# Side-chain replacements in a minibinder against a SelB winged-helix domain

The target is a protein from unclassified Acidobacteriota containing the fourth winged-helix domain of elongation factor SelB; the sequence used may represent just one domain.

Target sequence: MRFLVDGKRLARVGGKWVVHREVLDEIVASLRGWGVESFDVAAFKERFGLTRKLAIPILEWLDSERVTRREGERRRLVRPRPAPTPDA

Starting minibinder, 91 residues: SMIKKLIKKLKPSMRRIAKDALKDGPLPVEDFYSIMEVTTQVTMAPVAGRAAKIFDKVFEDFSKKNPKKVSLEAGLKFVDDHIKELKKELL

Here is the predicted structure of the unmutated complex.
């Protein structure tokens, strides 16, 4: 699904939160600029100063968007390179 | 200071996002709350707990005046009121 410039750029984030895509893009850029390959929830909360109310839904959204992958107690930052083809 | 820089970044971001969210007509107050609260929390991350309390205080008063839907004009006034309160409480 692609963003359309002529409409609202809103996304649902874990549960019923509505968030503007610009804000979500800032989170992703900040994660990638962090320089880590993986992190746990505590490190994520401390790094970004997020309240519990927001941290878990945002992490779940990141998982669903394949920005992160949950691996036990940690999450791994998924590489930003889109390469999958249906033929592979 | 860091807080002053964060508030200076937040104001234009909230106004831009509010304009984009409301340009095609009023939104339910709950959707406007979610959009604005998350924007505030992410931008004010180093002081997110304090920012959240201030946000909810300002929004409670705002929601009494806008109980169902939020127009563009009302939404932009909320942003201005919220920024004013953040400066008052955090600076």
């Amino acid at each position: 699904m692609r963003f359309l410039v002529d409409g609202k750029r809103l996304a649902r984030v874990g549960g019923k939160w509505v968030v503007h895509r610009e804000v979500l893009d800032e989170i992703v850029a900040s994660l990638r600029g962090w320089g880590v390959e993986s992190f746990d929830v505590a490190a994520f909360k401390e790094r970004f100063g997020l309240t519990r109310k927001l941290a878990i839904p945002i992490l779940e959204w990141l998982d669903s968007e394949r920005v992160t992958r949950r691996e036990g107690e940690r999450r791994r930052l998924v590489r930003p390179r889109p390469a999958p083809t249906p033929d592979a | 200071s860091m807080i002053k820089k964060l508030i200076k970044k937040l104001k234009p971001s909230m106004r831009r996002i509010a304009k984009d969210a409301l340009k095609d007509g009023p939104l339910p107050v709950e959707d406007f709350y979610s959009i604005m609260e998350v924007t505030t929390q992410v931008t004010m991350a180093p002081v997110a707990g304090r920012a959240a309390k201030i946000f909810d205080k300002v929004f409670e008063d705002f929601s009494k005046k806008n109980p169902k839907k939020v127009s563009l004009e009302a939404g932009l006034k909320f942003v201005d009121d919220h920024i004013k309160e953040l400066k008052k409480e955090l600076l």

The site spans target strands bearing Leu10, Arg12 and Lys16 through His20, helical positions including Glu22, Val23, Glu26, Ile27, Phe48 and Leu54, and loops around Lys8 and Gly49. The binder approached it mainly through its first two helices.

All structures here were modeled, and each verdict on binding is a prediction from those models rather than a measurement. Each candidate was built on, and compared with, the current lead, initially the starting design.

## 1. Binder position 38

Proline in place of Val38, in helix 2, was predicted to impair binding. Valine had packed against target Val19 and Leu54. Proline reached both, plus Trp17, but the pose shifted and binder Ser34 lost its hydrogen bond to the target's Val18 backbone. Despite a new contact between binder Asp20 and target Arg9, the shift also brought binder Lys23 near that like-charged arginine. Proline probably distorted the helix.

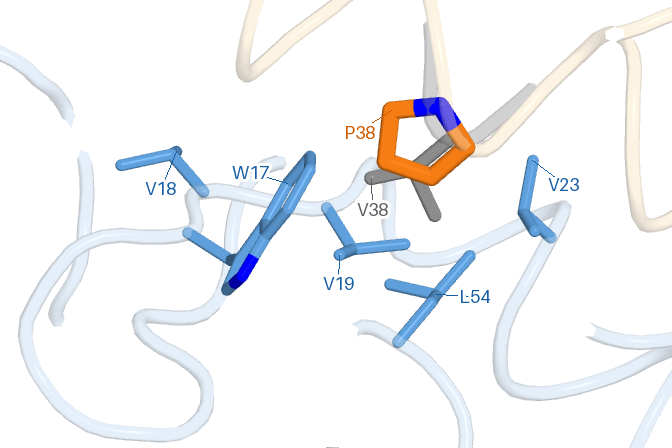
Proline in place of Val38 near target Trp17, Val19 and Leu54, with the old side chain gray, the new one orange and target residues blue. Each close-up shows one of several predicted models, with close polar atoms joined by dashes; the text counts only contacts that most of the models share.

## 2. Binder positions 34 and 48

Valine in place of Ser34 (helix 2) and glutamate in place of Ala48 (helix 3) gave a large predicted loss. No reliable pose emerged. Serine had hydrogen-bonded to the target's Val18 backbone, which valine's side chain cannot do, while alanine had only grazed target Gly49. Either replacement could have been responsible.

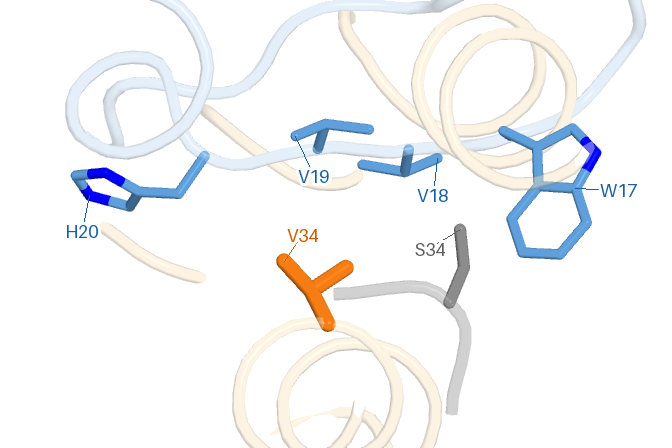
Valine in place of Ser34, overlaid on the earlier pose beside target Trp17, Val18 and Val19.

## 3. Binder positions 17 and 49

With phenylalanine in place of Ile17 (helix 1) and aspartate in place of Gly49 (helix 3), the predicted effect was positive. Isoleucine had rested on target His20 alone, whereas the ring also covered Glu22 and Val23. Binder Asp20 gained packing against target Arg9 and His20. Binder position 49 made no consistent contact before or after, so the ring was the likelier contributor, though it was not tested alone. Both replacements entered the current lead.

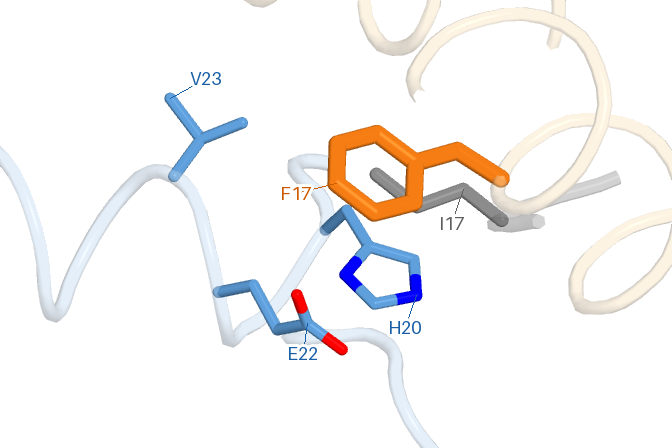
Phenylalanine in place of Ile17, with target His20, Glu22 and Val23.

## 4. Binder position 31

A predicted loss followed from leucine in place of Asp31, in helix 2. Aspartate had formed a salt bridge with target Arg12 and packed against Val18. Leucine kept Val18 and reached Phe3, and binder Gln41 gained contacts with target Leu50 and the Thr51 backbone. These additions apparently did not repay the missing charge pair.

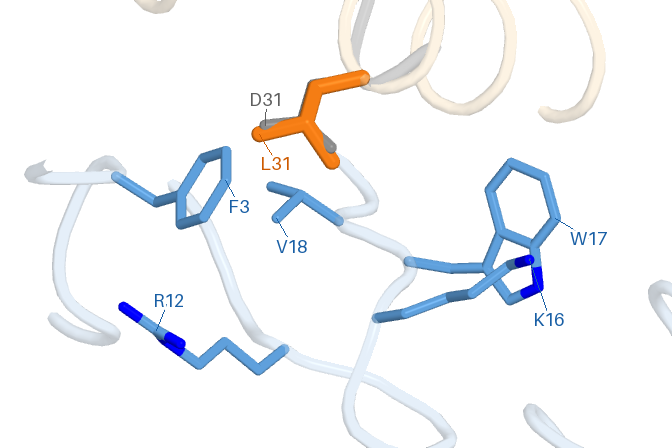
Leucine in place of Asp31, with target Phe3, Arg12 and Val18.

## 5. Binder positions 17 and 31

Leucine in place of Phe17, together with tyrosine in place of Asp31, was predicted to impair binding severely. The candidate could not be placed with confidence. It gave up both the ring spanning target His20, Glu22 and Val23 and the charge paired with Arg12, so the two costs could not be separated.

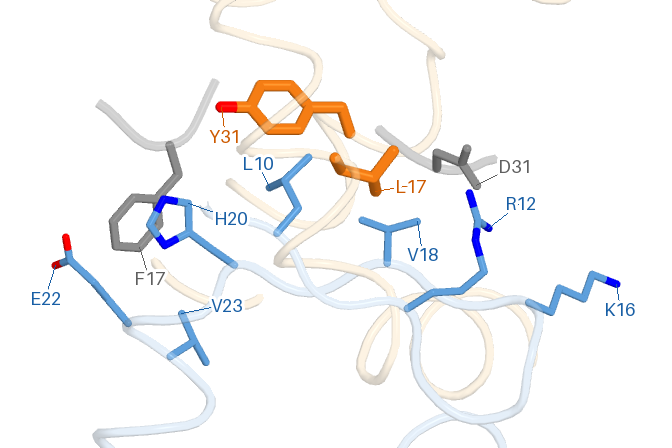
Leucine in place of Phe17 and tyrosine in place of Asp31, overlaid on the earlier pose near target Arg12, Val18, His20 and Val23.

## 6. Binder position 20

For leucine in place of Asp20, in helix 1, the predicted effect was strongly negative, with no dependable pose. Aspartate had lain against target Arg9 and His20, forming a salt bridge with the first and a hydrogen bond with the second. Leucine is similar in size but can do neither, suggesting that polar chemistry mattered here.

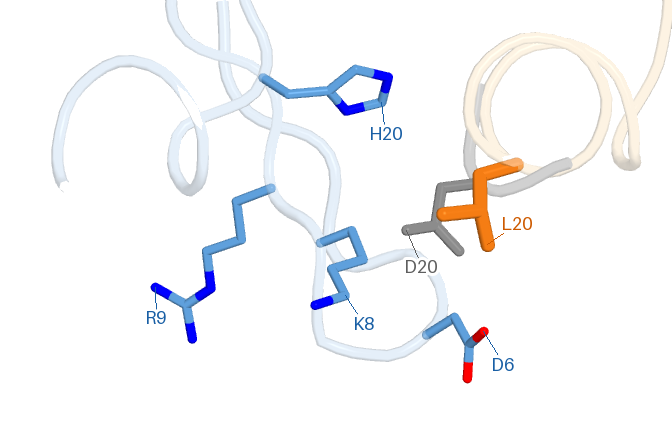
Leucine in place of Asp20, with target Lys8, Arg9 and His20.

## 7. Binder positions 9 and 16

Isoleucine in place of Lys9 and glutamate in place of Arg16, both in helix 1, produced a large predicted loss. The binding arrangement became uncertain. Lysine had paired with target Glu26 and arginine with Glu22. Removing one positive charge and reversing the other plausibly made the helix a poor match for this acidic patch, though neither change was isolated.

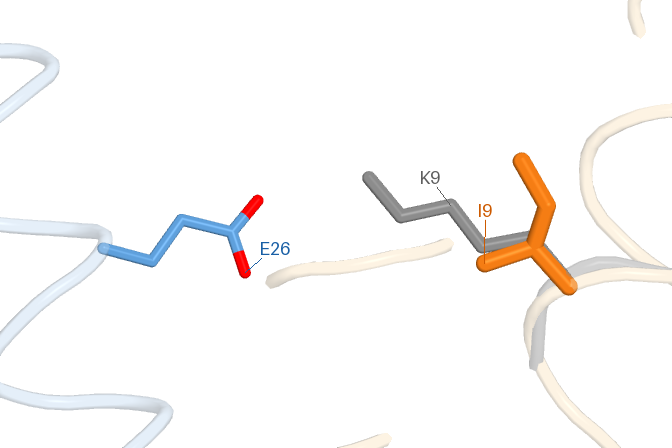
Isoleucine in place of Lys9, overlaid on the earlier pose near target Glu26.

## 8. Binder positions 9 and 35

This candidate carried phenylalanine in place of Lys9 and glutamate in place of Ile35 (helix 2), and its predicted effect was sharply negative. No convincing pose remained. Isoleucine had packed against target Leu10 and Val18, with a backbone-to-backbone hydrogen bond to Val18. A carboxylate would suit that nonpolar surface poorly, but losing the lysine's bridge to target Glu26 may also have contributed.

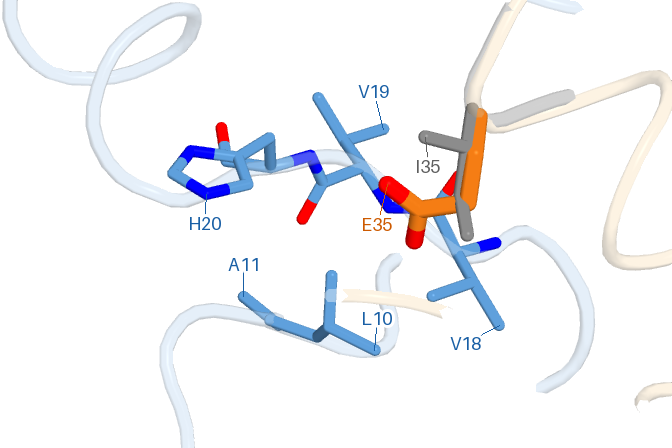
Glutamate in place of Ile35, overlaid on the earlier pose beside target Leu10 and Val18.

## 9. Binder position 20

Glutamine in place of Asp20 was predicted to impair binding greatly. It left no trustworthy pose. Glutamine can hydrogen-bond, but it is longer and neutral, so polarity alone seemed insufficient to reproduce aspartate's fit against target Arg9 and His20.

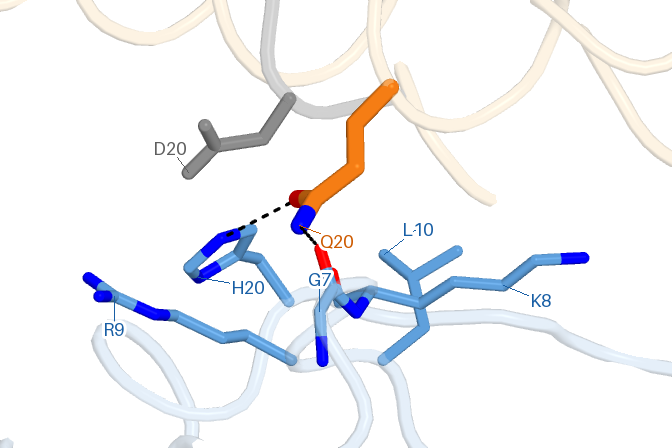
Glutamine in place of Asp20, with target Arg9, Leu10 and His20.

## 10. Binder position 45

Serine in place of Ala45, in the loop after helix 2, left predicted binding essentially unchanged. Both small side chains rested against target Phe48, and the hydroxyl found no new partner. The current lead kept alanine.

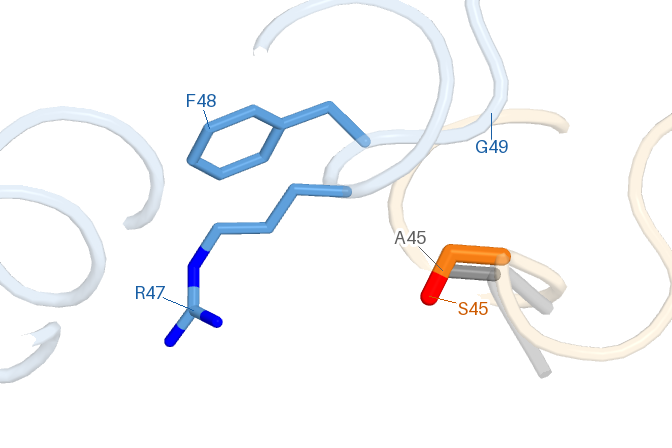
Serine in place of Ala45, with target Arg47, Phe48 and Gly49.

## 11. Binder position 42

Alanine in place of Val42, in helix 2, brought a predicted loss. Valine had packed against target Val23 and Ile27; alanine only brushed Val23 and Phe48. Removing two methyl groups probably left this hydrophobic patch underfilled, and a new hydrogen bond between binder Tyr33 and target Lys53 did not compensate.

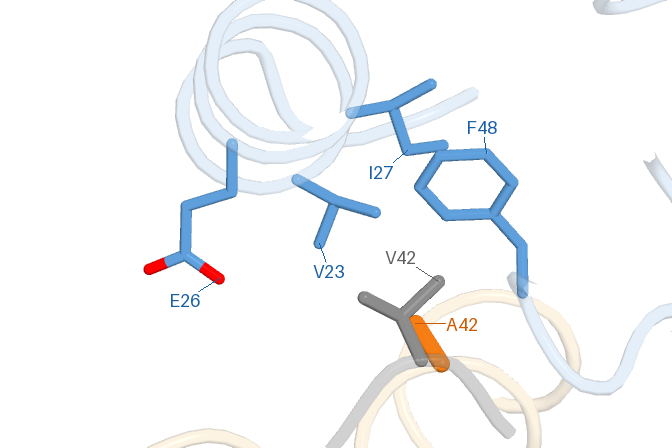
Alanine in place of Val42, with target Val23, Ile27 and Phe48.

## 12. Binder position 41

The predicted effect of proline in place of Gln41, in helix 2, was strongly negative. Glutamine had hydrogen-bonded to the backbone of target Gly49, whereas proline merely lay against that residue. Proline has no hydrogen-bond donor and may also have strained the helix.

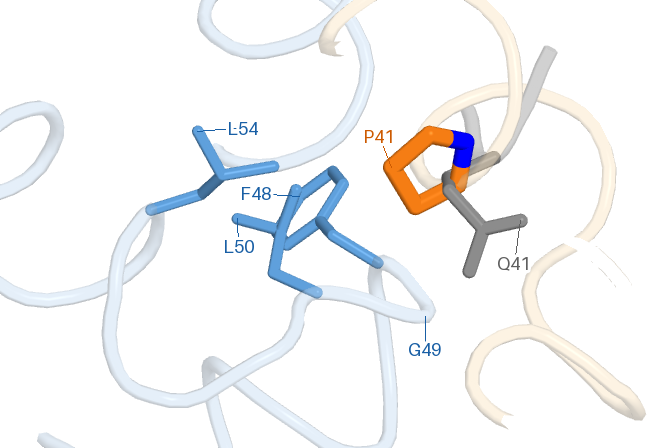
Proline in place of Gln41, with target Phe48, Gly49 and Leu50.

## 13. Binder position 13

Lysine in place of Ser13, in helix 1, yielded a predicted gain. Serine had no lasting contact with the target, while lysine formed a salt bridge with Glu26. Its length and positive charge apparently put an idle position to use. This candidate became the current lead.

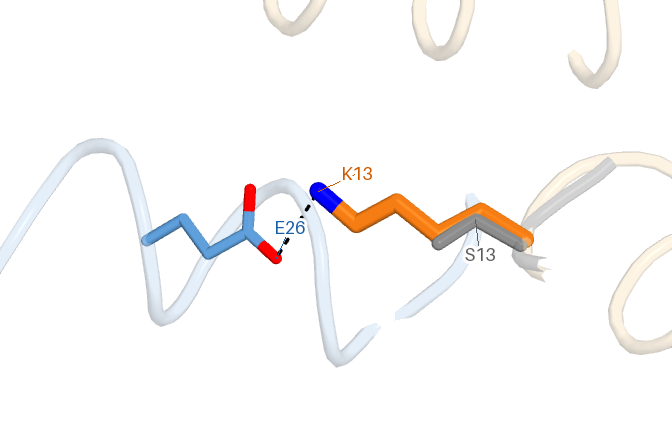
Lysine in place of Ser13, with target Glu26.

## 14. Binder position 21

Arginine in place of Ala21, in helix 1, was predicted to impair binding. Both residues packed against target Leu10, but binder Asp20 lost its packing against target His20, and binder Gln41 moved its hydrogen bond from the target's Gly49 backbone to that of Thr51. The extra bulk may have nudged the interface out of position.

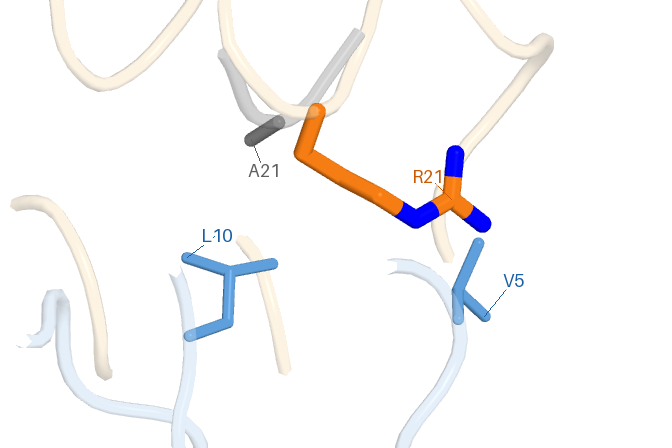
Arginine in place of Ala21, with target Val5 and Leu10.

## 15. Binder positions 17 and 31

Combining threonine in place of Phe17 with tryptophan in place of Asp31 led to a large predicted loss. No pose could be assigned reliably. Threonine is probably too small to span target His20, Glu22 and Val23, and tryptophan cannot form the salt bridge with Arg12. Their individual shares remained unknown.

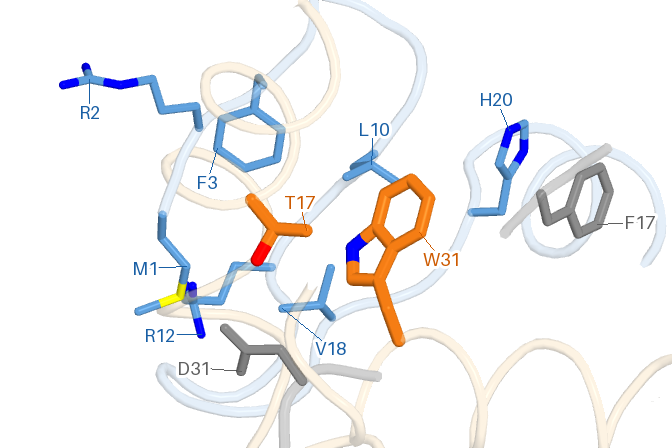
Threonine in place of Phe17 and tryptophan in place of Asp31, overlaid on the earlier pose near target Phe3, Arg12, Val18 and His20.

## 16. Binder position 20

With arginine in place of Asp20, the predicted effect was heavily negative. The model gave no credible placement. In the current lead, aspartate hydrogen-bonded to and packed against target His20. A long, positive side chain probably fitted that spot badly, especially with target Arg9 nearby.

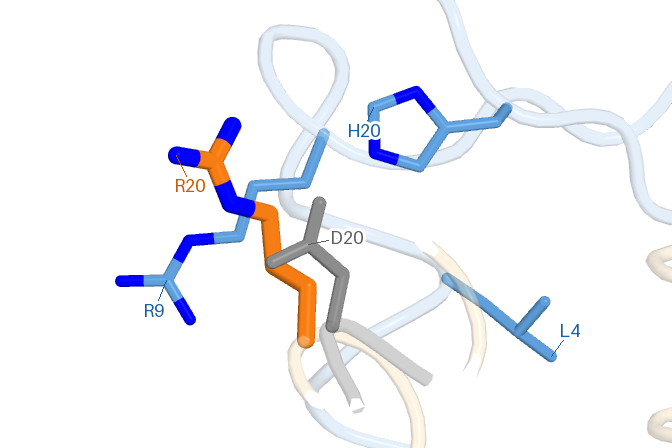
Arginine in place of Asp20, with target Leu4, Arg9 and His20.

## 17. Binder position 20

Tryptophan in place of Asp20 resulted in a large predicted loss. The ring packed against target Arg9 and Leu10, but aspartate's contacts with His20 disappeared, and binder Gln41 switched its hydrogen bond from target Gly49 to the Thr51 backbone. Added surface seemed no substitute for a short carboxylate at His20.

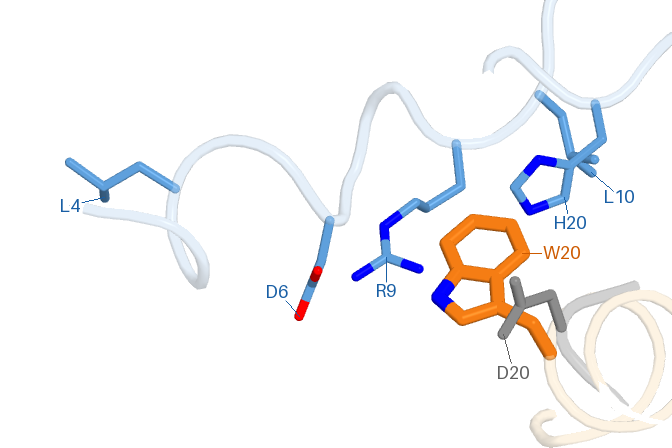
Tryptophan in place of Asp20, with target Arg9, Leu10 and His20.

## 18. Binder position 41

Arginine in place of Gln41 was predicted to improve binding greatly. It kept the hydrogen bond to the backbone of target Gly49 and added packing against that residue, while binder Glu37 lost contact with target Leu54. A long, positively charged donor may suit this exposed backbone, though such small contact changes do not fully explain the size of the gain. The replacement was retained.

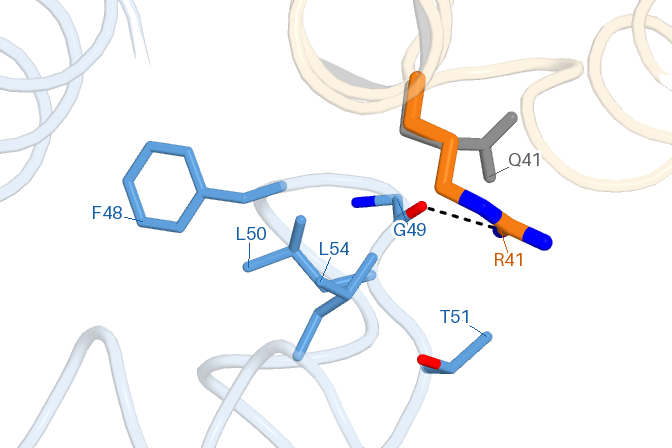
Arginine in place of Gln41, with target Phe48, Gly49, Leu50 and Thr51.

## The resulting design

Candidate 18 was the best overall, with a confidently modeled interface and a large predicted gain over the start. It carried lysine in place of Ser13, phenylalanine in place of Ile17, arginine in place of Gln41 and aspartate in place of Gly49.

Final sequence: SMIKKLIKKLKPKMRRFAKDALKDGPLPVEDFYSIMEVTTRVTMAPVADRAAKIFDKVFEDFSKKNPKKVSLEAGLKFVDDHIKELKKELL

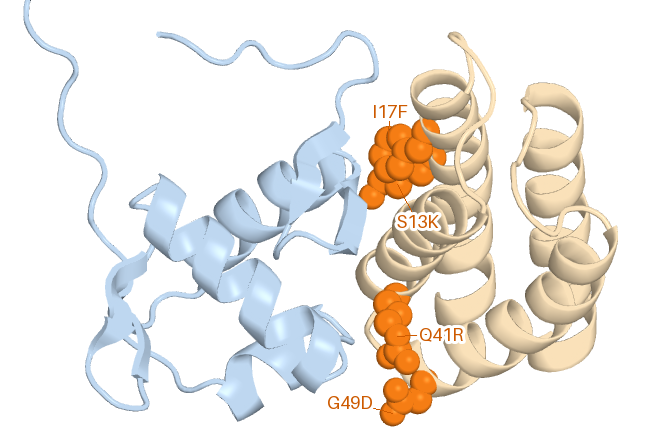
The whole final complex, with the target pale blue, the binder pale orange and side chains that differ from the start as orange spheres.

## What the predictions favor

On binder helix 1, the predictions favored positive charges facing the target's glutamates: Lys13 at Glu26 and Arg16 at Glu22. They also favored aromatic Phe17 across target His20, Glu22 and Val23, although positions 16 and 17 were only varied alongside others. Binder position 20 called for aspartate at target His20, with all four alternatives faring far worse, and small Ala21 was preferred to arginine beside target Leu10.

On helix 2, the favored pattern was nonpolar packing flanked by polar anchors. Binder Ile35, Val38, Thr39 and Val42 covered target Leu10, Val18, Val19, Val23, Ile27 and Leu54. Binder Asp31 paired with target Arg12, while Ser34 and Arg41 hydrogen-bonded to the target backbone at Val18 and Gly49, respectively. In the following loop, binder position 45 accepted alanine or serine against target Phe48.

The predictions argued against proline at binder positions 38 and 41, shrinking Val42, and trading either interface aspartate for hydrophobic bulk. Paired replacements also counseled caution about removing Lys9 or Ser34, or putting a charge at position 35.